Redesigning a nanobody against a Morganella morganii regulator

The target is a helix-turn-helix transcriptional regulator from Morganella morganii: MSLNQSDRMSLNKSAGALIRDLRKKKKISGEVLAGFVGVTQQQISRYERGETELTLGKLQEIAGFLGLSFWQFTDLLYSYHIKYINKK

The starting binder is a nanobody, numbered sequentially along its chain: QVQLQESGGGLVQAGGSLRLSCAASGSTDNIYVMGWYRQAPGKEREFVAGILSLITTKYADSVKGRFTISRDNDTVYLQMNSLKPEDTAVYYCAAGDLYLGFRPEDMAYWGQGTQVTVSS

Co-folded model of the target and the binder:
Amino acid sequence: MSLNQSDRMSLNKSAGALIRDLRKKKKISGEVLAGFVGVTQQQISRYERGETELTLGKLQEIAGFLGLSFWQFTDLLYSYHIKYINKK
Amino acid sequence: QVQLQESGGGLVQAGGSLRLSCAASGSTDNIYVMGWYRQAPGKEREFVAGILSLITTKYADSVKGRFTISRDNDTVYLQMNSLKPEDTAVYYCAAGDLYLGFRPEDMAYWGQGTQVTVSS
């Protein structure tokens, strides 16, 4: 299955939503995450809303702060995304 | 509302094998983490094995190499080989909506448990 731009936006939204859900469940503020990643809180918000693309390296940094290896994050992301796009 | 039902427990001689199953039913759309825990008499419930989403597994040191967790949709399995008397316990299936870790307090749903008894 190939990704087009619409599919990339959907995956970005799923990844952002997963980041936000994990962050909130661990009771980490957007400001704290932003400080770790080296970006503004506004940029974290944009990542979490799927409004900008994450590089693989940035995703790995964020996942690591949230206590996950990159591969653990992508394992969760796959299932999270499938359930996201199948919602009606 | 999620219900978990374990099966496959029983009595087995040391060195033997058992396979536990746990079927999840109800509103399972938000179940991402599943795992197995056990509680021996007079002890606290301890983590045995967990599976994150579909692929990533984790095991307690005491069972590594002997137990294998696997998952098929909303059913999780625990293959237990080379069983020892110290594996005797009630085994519980558990499920959670997002990965926070595998501590018992991180899991949202629990089964009733199935007894595993390993005789010497």

Every structure and every change in binding described here is computed, not measured.

Does L52W+D97Y weaken the interaction between the binder and the target?

Prediction: Yes, it weakens it. In the starting binder, L52 in CDR2 rests against target Q72 and L76, and D97 in CDR3 forms a salt bridge with target K25. The variant has no reliable modelled pose. Tryptophan may crowd the site, and tyrosine gives up the negative charge. The starting design remains the current lead.

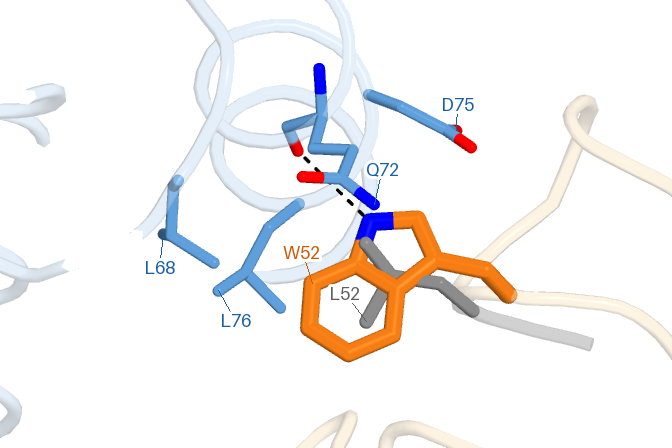
L52W near target Q72, D75 and L76, with the old side chain gray, the new one orange and target residues blue. The close-ups each come from a single predicted structure, whose polar contacts are dashed; some don't hold up in repeat predictions, and the text doesn't count them.

True or false: compared with the current lead, L54R+Y99D changes binding very little.

Prediction: False; binding improves. In CDR2, R54 keeps the leucine's backbone hydrogen bond to target D75 and its contact with target Y78. In CDR3, Y99 had no lasting partner, whereas D99 pairs with target K25. Binder L98 and L100 also reach target L76, though a few other contacts lapse. The new charge pair may help, but its share cannot be separated. Both edits carry forward.

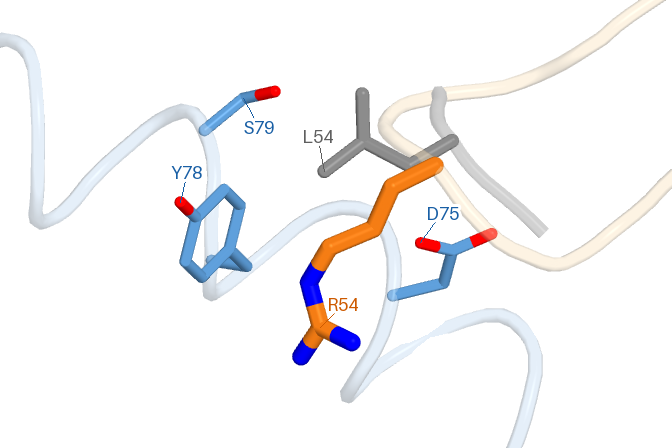
L54R beside target D75, Y78 and S79.

Does D29L+I31Q+L52Y improve complementarity at the interface?

Prediction: No, binding worsens greatly. In the current lead, the backbones of CDR1 residues D29 and I31 hydrogen-bond to target K83, while binder L52 touches target Q72 and L76. The variant cannot be placed with confidence, so the source of the loss is unclear. The lead stands.

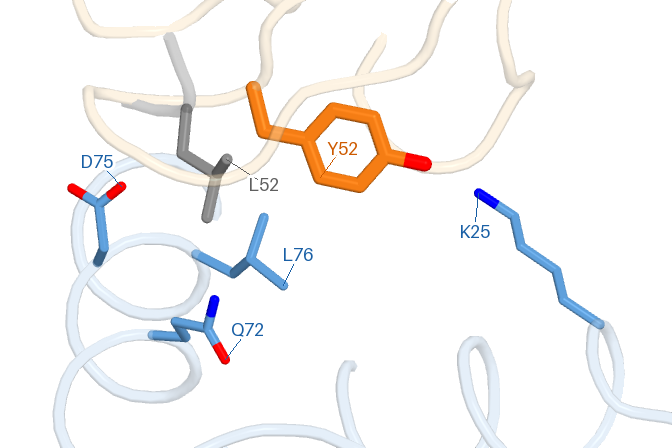
L52Y with target Q72, D75 and L76.

Could D29L+I31L weaken the interaction with the target?

Prediction: Unlikely; it should strengthen it. The binder shifts, and both positions give up their backbone bonds to target K83, which binder N30 now hydrogen-bonds instead. L29 has no stable contact, but L31 settles against target D21, L22, K25 and Y80. Covering the greasy parts of those side chains plausibly outweighs binder Y32 leaving the interface. This becomes the current lead, which also shows that D29L can be tolerated.

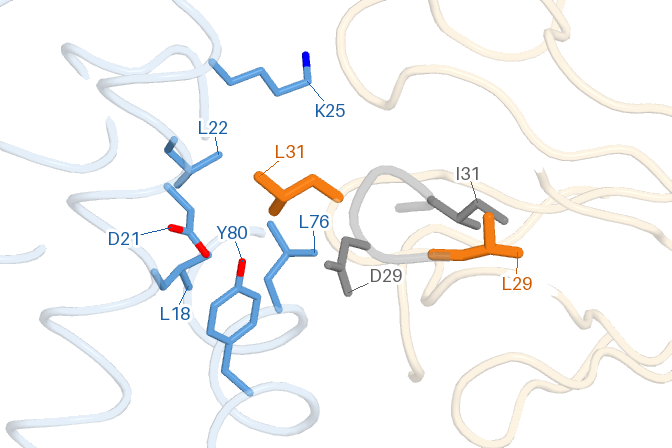
I31L+D29L, with the old binder laid onto the new pose, near target D21, L22, K25 and Y80.

Would you tell me whether Y32L+S53G+D99T binds more tightly or more loosely than the current lead?

Prediction: Much more tightly. In CDR1, L32 meets target L76 where the tyrosine had been idle. In CDR2, G53 loses the serine's hydrogen bond to target S79 and only grazes target D75 and L76. T99 gives up a salt bridge, by now with target K26, and just brushes target K25.

The pose moves again: binder L29 lands on target Y80 and K83, and the backbone of binder T28 takes over from N30 in bonding K83, while binder L31 leaves target D21 and L22. Smaller side chains may allow a better seating that repays the lost polar contacts. All three edits join the lead.

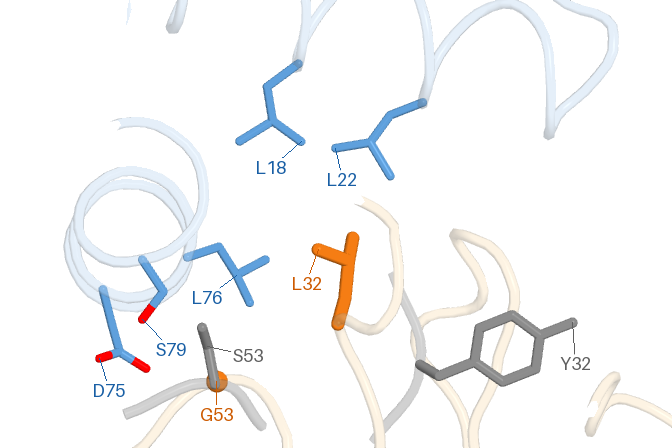
S53G+Y32L with target D75, L76 and S79.

Does G53W+I55V+T99I weaken the interaction?

Prediction: Yes, severely, and no trustworthy pose emerges. Binder G53 lies just off target D75 and L76, where tryptophan may not fit. Valine shortens I55, which leans on target D75 and bonds it through the backbone, while T99 had only skimmed target K25. None of these edits is kept.

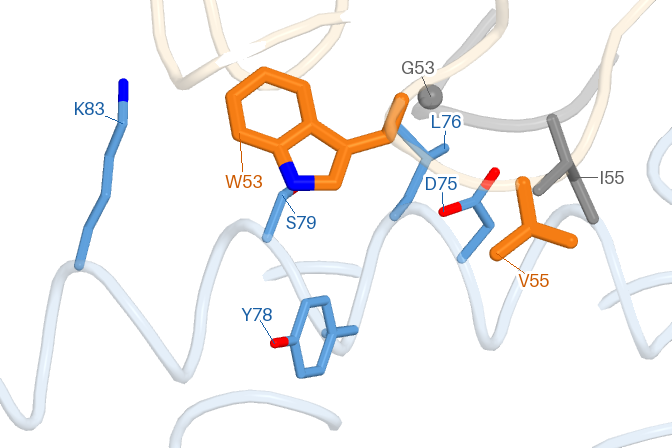
G53W+I55V near target D75, L76 and S79.

True or false: N30W+R54N leaves binding much as it is in the current lead.

Prediction: False; binding deteriorates sharply. In the lead's present pose, binder R54 forms a salt bridge with target D75 and lies against target Y78. N54 keeps the backbone bond to D75 and adds a hydrogen bond to target S79, but loses both arginine side-chain contacts. W30 rests on target Y80, which the asparagine scarcely reached. These gains apparently cannot replace a long, positive side chain, and the lead is unchanged.

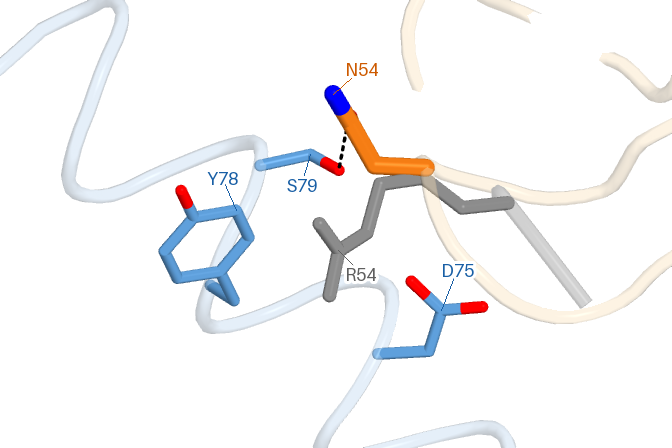
R54N beside target D75, Y78 and S79.

Does S27E+L29N improve the fit against the target?

Prediction: No, binding is far worse. CDR1 position 27 has no steady contact with either side chain. Binder L29, however, nestles among target Y80, K83 and Y84, whereas N29 merely grazes target N86. The binder slides and loses its T28 bond to target K83. A polar amide probably suits this aromatic patch poorly, and the pair is dropped.

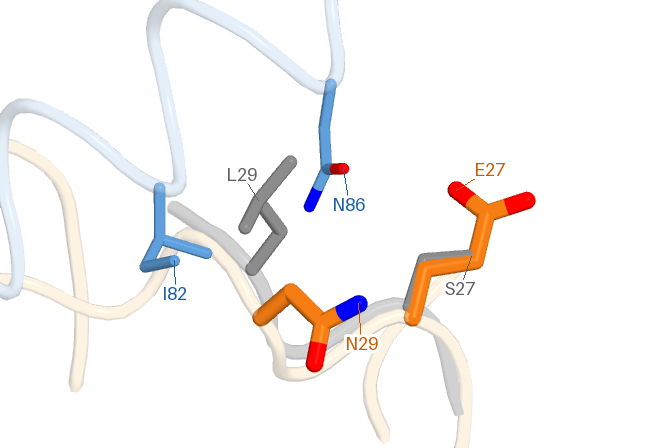
L29N+S27E, with the old binder laid onto the new pose, near target I82 and N86.

Could G26D+R54K+L100V weaken the interaction?

Prediction: Yes, it likely weakens it a great deal, leaving the pose uncertain. Binder G26 in CDR1 has no regular partner. Lysine keeps the charge of R54 but lacks its flat, multiply bonding tip for target D75 and Y78. Valine shortens binder L100, which reaches target L22 and L68. Any of the three could matter, and the lead stays.

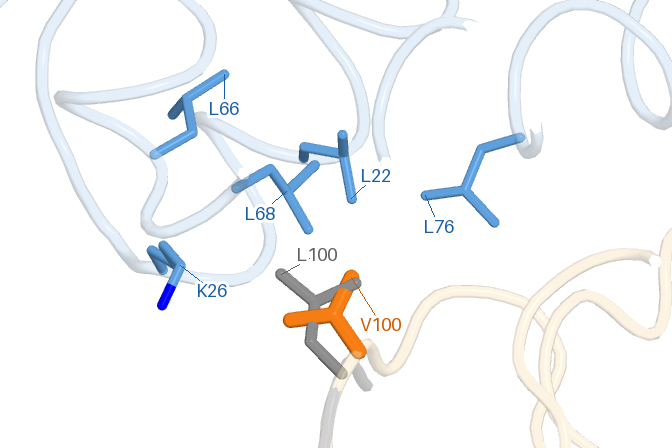
L100V with target L22, L66 and L68.

Does G26D+L52I+L100F bind more tightly or more loosely than the current lead?

Prediction: Much more loosely, with no dependable pose. The replacements for binder L52, on target L76, and binder L100, on target L22 and L68, are still hydrophobic, so shape may matter as much as greasiness. But G26D appears here again, and losing a flexible glycine could itself disturb CDR1. Nothing carries forward.

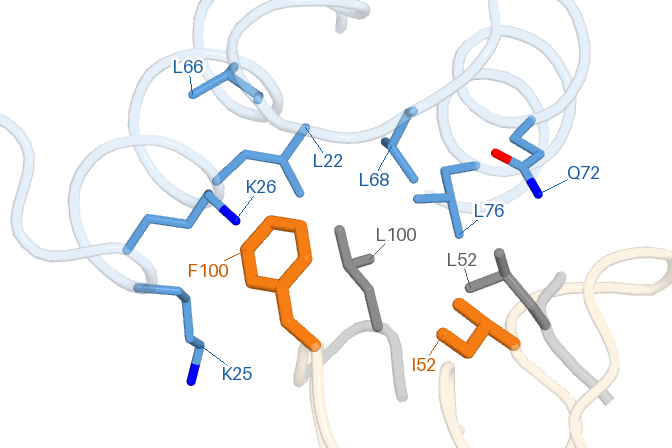
L100F+L52I near target L22, L68 and L76.

Does G53A+R54G+T99Y weaken the interaction with the target?

Prediction: Yes, markedly. Glycine at binder position 54 leaves no side chain for target D75 or Y78, while alanine and tyrosine add bulk where the lead only brushes target D75, L76 and K25. Losing the arginine is a reasonable suspect, though without a credible pose this remains inference. The lead holds.

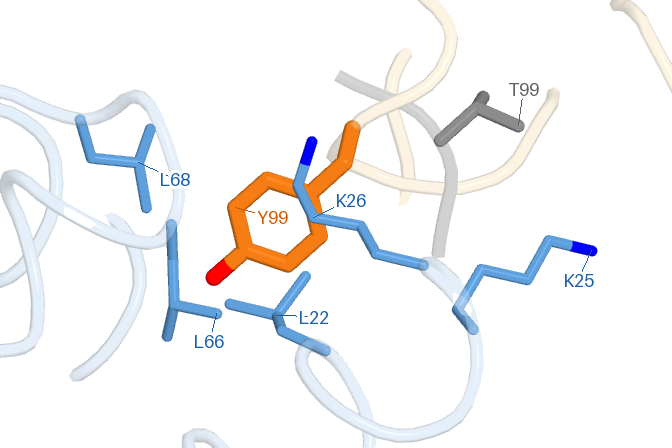
T99Y, with the variant laid onto the earlier design's pose, near target L22, K25 and K26.

True or false: S27G+D97G makes little difference to binding.

Prediction: False; binding falls steeply. Binder position 27 stays out of contact. D97 bonds target K25 through its backbone, but G97 only skims target K83 as the binder shifts. Binder T28 and L29 lose their hold on target K83, and L29 leaves Y80 too. Even a backbone contact can depend on a side chain that shapes the loop, and two glycines may loosen these loops too much. Neither is kept.

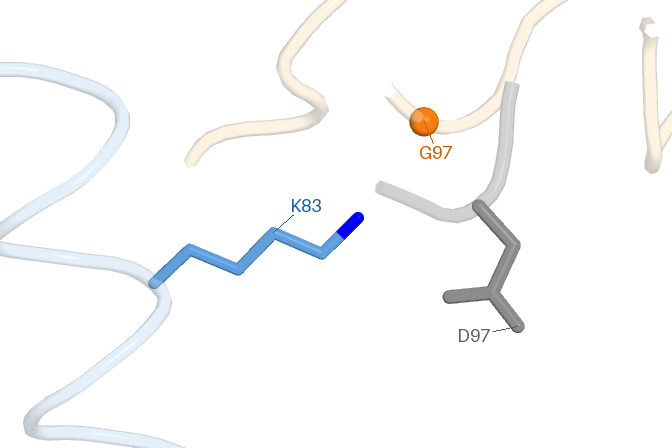
D97G, with the old binder laid onto the new pose, beside target K83.

Does L52Q+I55M improve complementarity?

Prediction: No, binding worsens substantially, and the complex cannot be modelled reliably. Glutamine offers a polar end where binder L52 meets the hydrophobic target L76. Methionine swaps the compact branch of binder I55, against target D75, for a flexible chain. Either might unsettle CDR2, and the lead is retained.

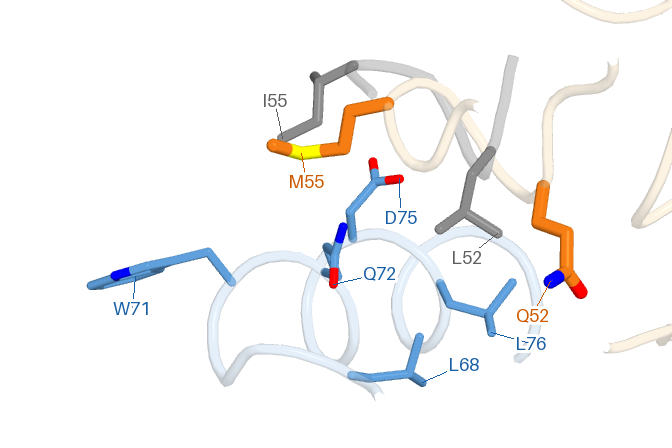
L52Q+I55M near target Q72, D75 and L76.

Could L52S+L98T weaken the interaction?

Prediction: Yes, probably by a wide margin. Binder L52 covers target L76, and binder L98 in CDR3 lies along target D21 and K25. Even charged residues have carbon stretches that a leucine can cover. Two small, polar replacements would offer less of that cover, although no convincing pose is available to check. Both are set aside.

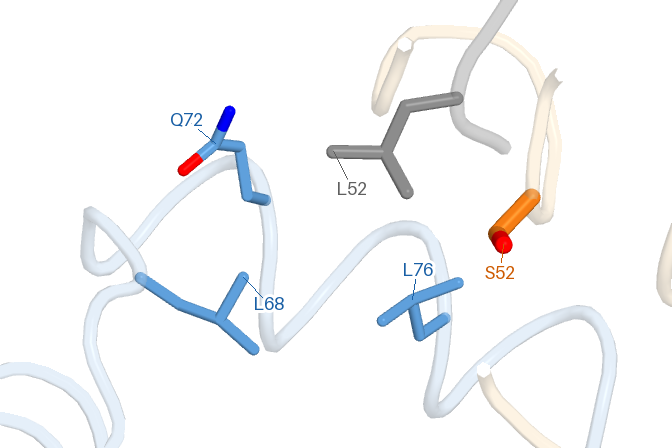
L52S with target L68, Q72 and L76.

Compared with the current lead, is S27D+L32D a tighter or a looser binder?

Prediction: A far looser one. Binder position 27 again finds no partner. D32 gains a salt bridge with target K83 but abandons the leucine's contact with target L76. In the shifted pose, binder T28 no longer bonds K83 and binder L29 leaves target Y80. The new charge pair seems a poor trade for that seating, so the lead stands.

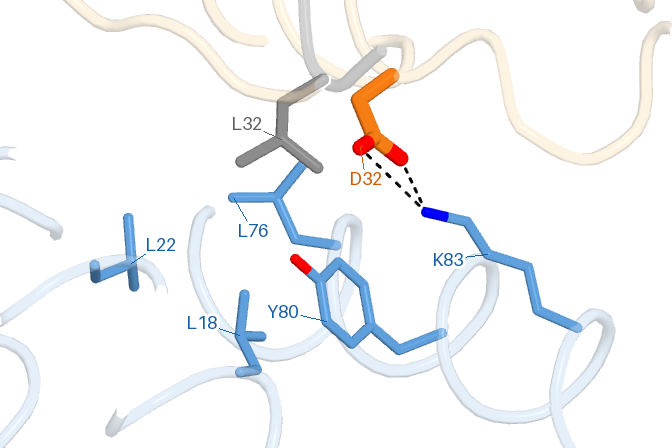
L32D with target L76, Y80 and K83.

Does T28Q+L52Y weaken the interaction?

Prediction: Yes, strongly, with no settled pose. Binder T28 bonds target K83 through its backbone, which glutamine could in principle also do. Tyrosine replaces binder L52 on target L76, as it did in an earlier candidate predicted to bind poorly. That casts suspicion on the ring without isolating it. The lead is unchanged.

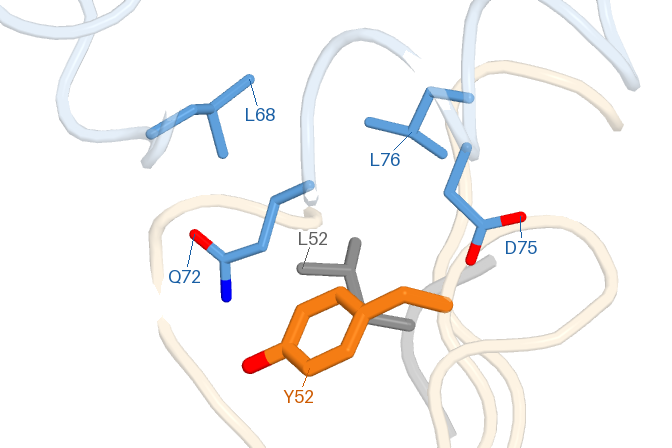
L52Y near target L68, Q72, D75 and L76.

True or false: L29T+G53V+I55L hardly alters binding.

Prediction: False; binding deteriorates greatly. Threonine offers less hydrophobic surface than binder L29 does to target Y80, K83 and Y84. Valine adds a branch at G53, close to target D75 and L76, and leucine moves the branch of I55 beside D75. With the pose unresolved, these explanations are tentative. The edits are discarded.

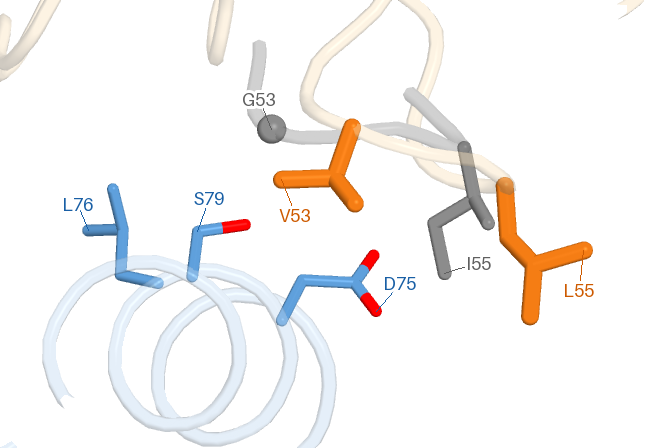
G53V+I55L with target D75, L76 and S79.

Does T28A+L29F+L100V make the interface more complementary?

Prediction: No, binding is much worse, and no firm pose is found. Alanine trims binder T28, whose backbone bonds target K83. Phenylalanine might seem suited to target Y80 and Y84, but is larger and stiffer than binder L29. Valine again shortens L100 opposite target L22 and L68. The effects cannot be separated, and the lead remains.

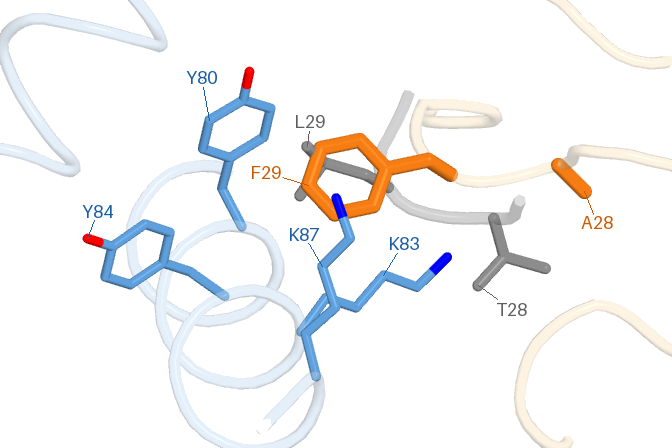
L29F+T28A near target Y80, K83 and Y84.

Could R54E+T56M weaken the interaction with the target?

Prediction: Yes, it likely weakens it drastically. Glutamate puts a negative charge where binder R54 pairs with the negative target D75, while T56 in CDR2 had only slight contact with target Q72. Repulsion is the natural inference, though the variant yields no reliable pose. Neither edit is adopted.

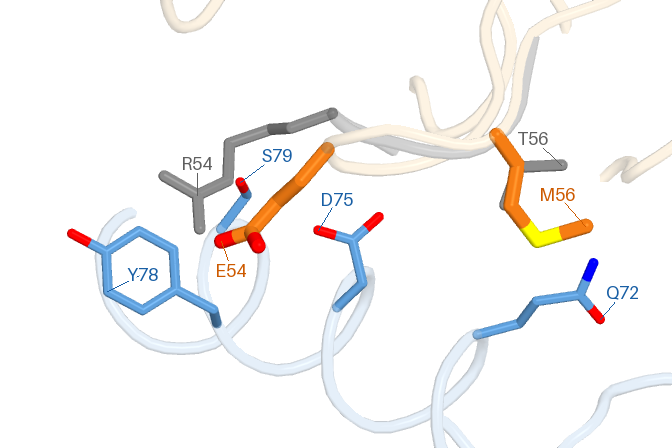
R54E+T56M, with the variant laid onto the earlier design's pose, near target Q72, D75 and Y78.

The best design overall is therefore the lead established by Y32L+S53G+D99T. Relative to the start it carries D29L+I31L+Y32L+S53G+L54R+Y99T, and it is predicted to bind far better, with a confidently modelled interface.

Its sequence is: QVQLQESGGGLVQAGGSLRLSCAASGSTLNLLVMGWYRQAPGKEREFVAGILGRITTKYADSVKGRFTISRDNDTVYLQMNSLKPEDTAVYYCAAGDLTLGFRPEDMAYWGQGTQVTVSS

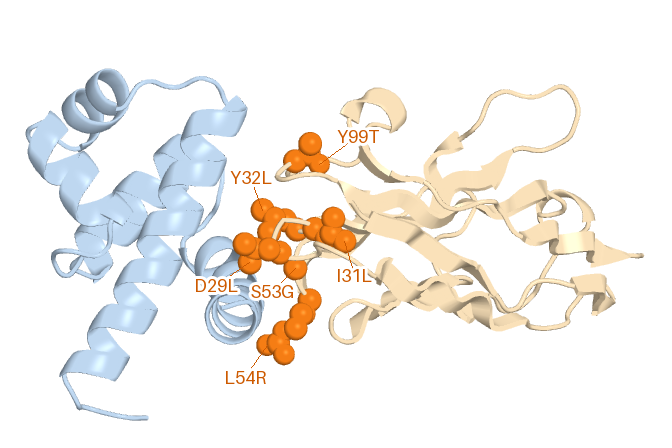
The whole final complex, with the target pale blue, the binder pale orange and side chains that differ from the start as orange spheres.

So what does this target want? The predictions favor leucines spread over its largely helical surface: binder L29 on target Y80, K83 and Y84; binder L32 and L52 on target L76; binder L98 along target D21 and K25; and binder L100 on target L22 and L68. At target D75 they favor arginine at binder position 54, which also covers target Y78, with I55 alongside and a minimal glycine at 53.

Backbone hydrogen bonds run from binder T28 to target K83, from binder R54 and I55 to target D75, and from binder D97 to target K25. Framework D74 of the binder also pairs with target K83, although framework R71 brings a like charge close to it.

Because edits always come in groups, these preferences are inferences. The predictions argue against polar replacements for the contacting leucines, reshaping binder positions 52 or 100, adding bulk at 53, replacing R54, and chasing a new salt bridge at the expense of hydrophobic fit.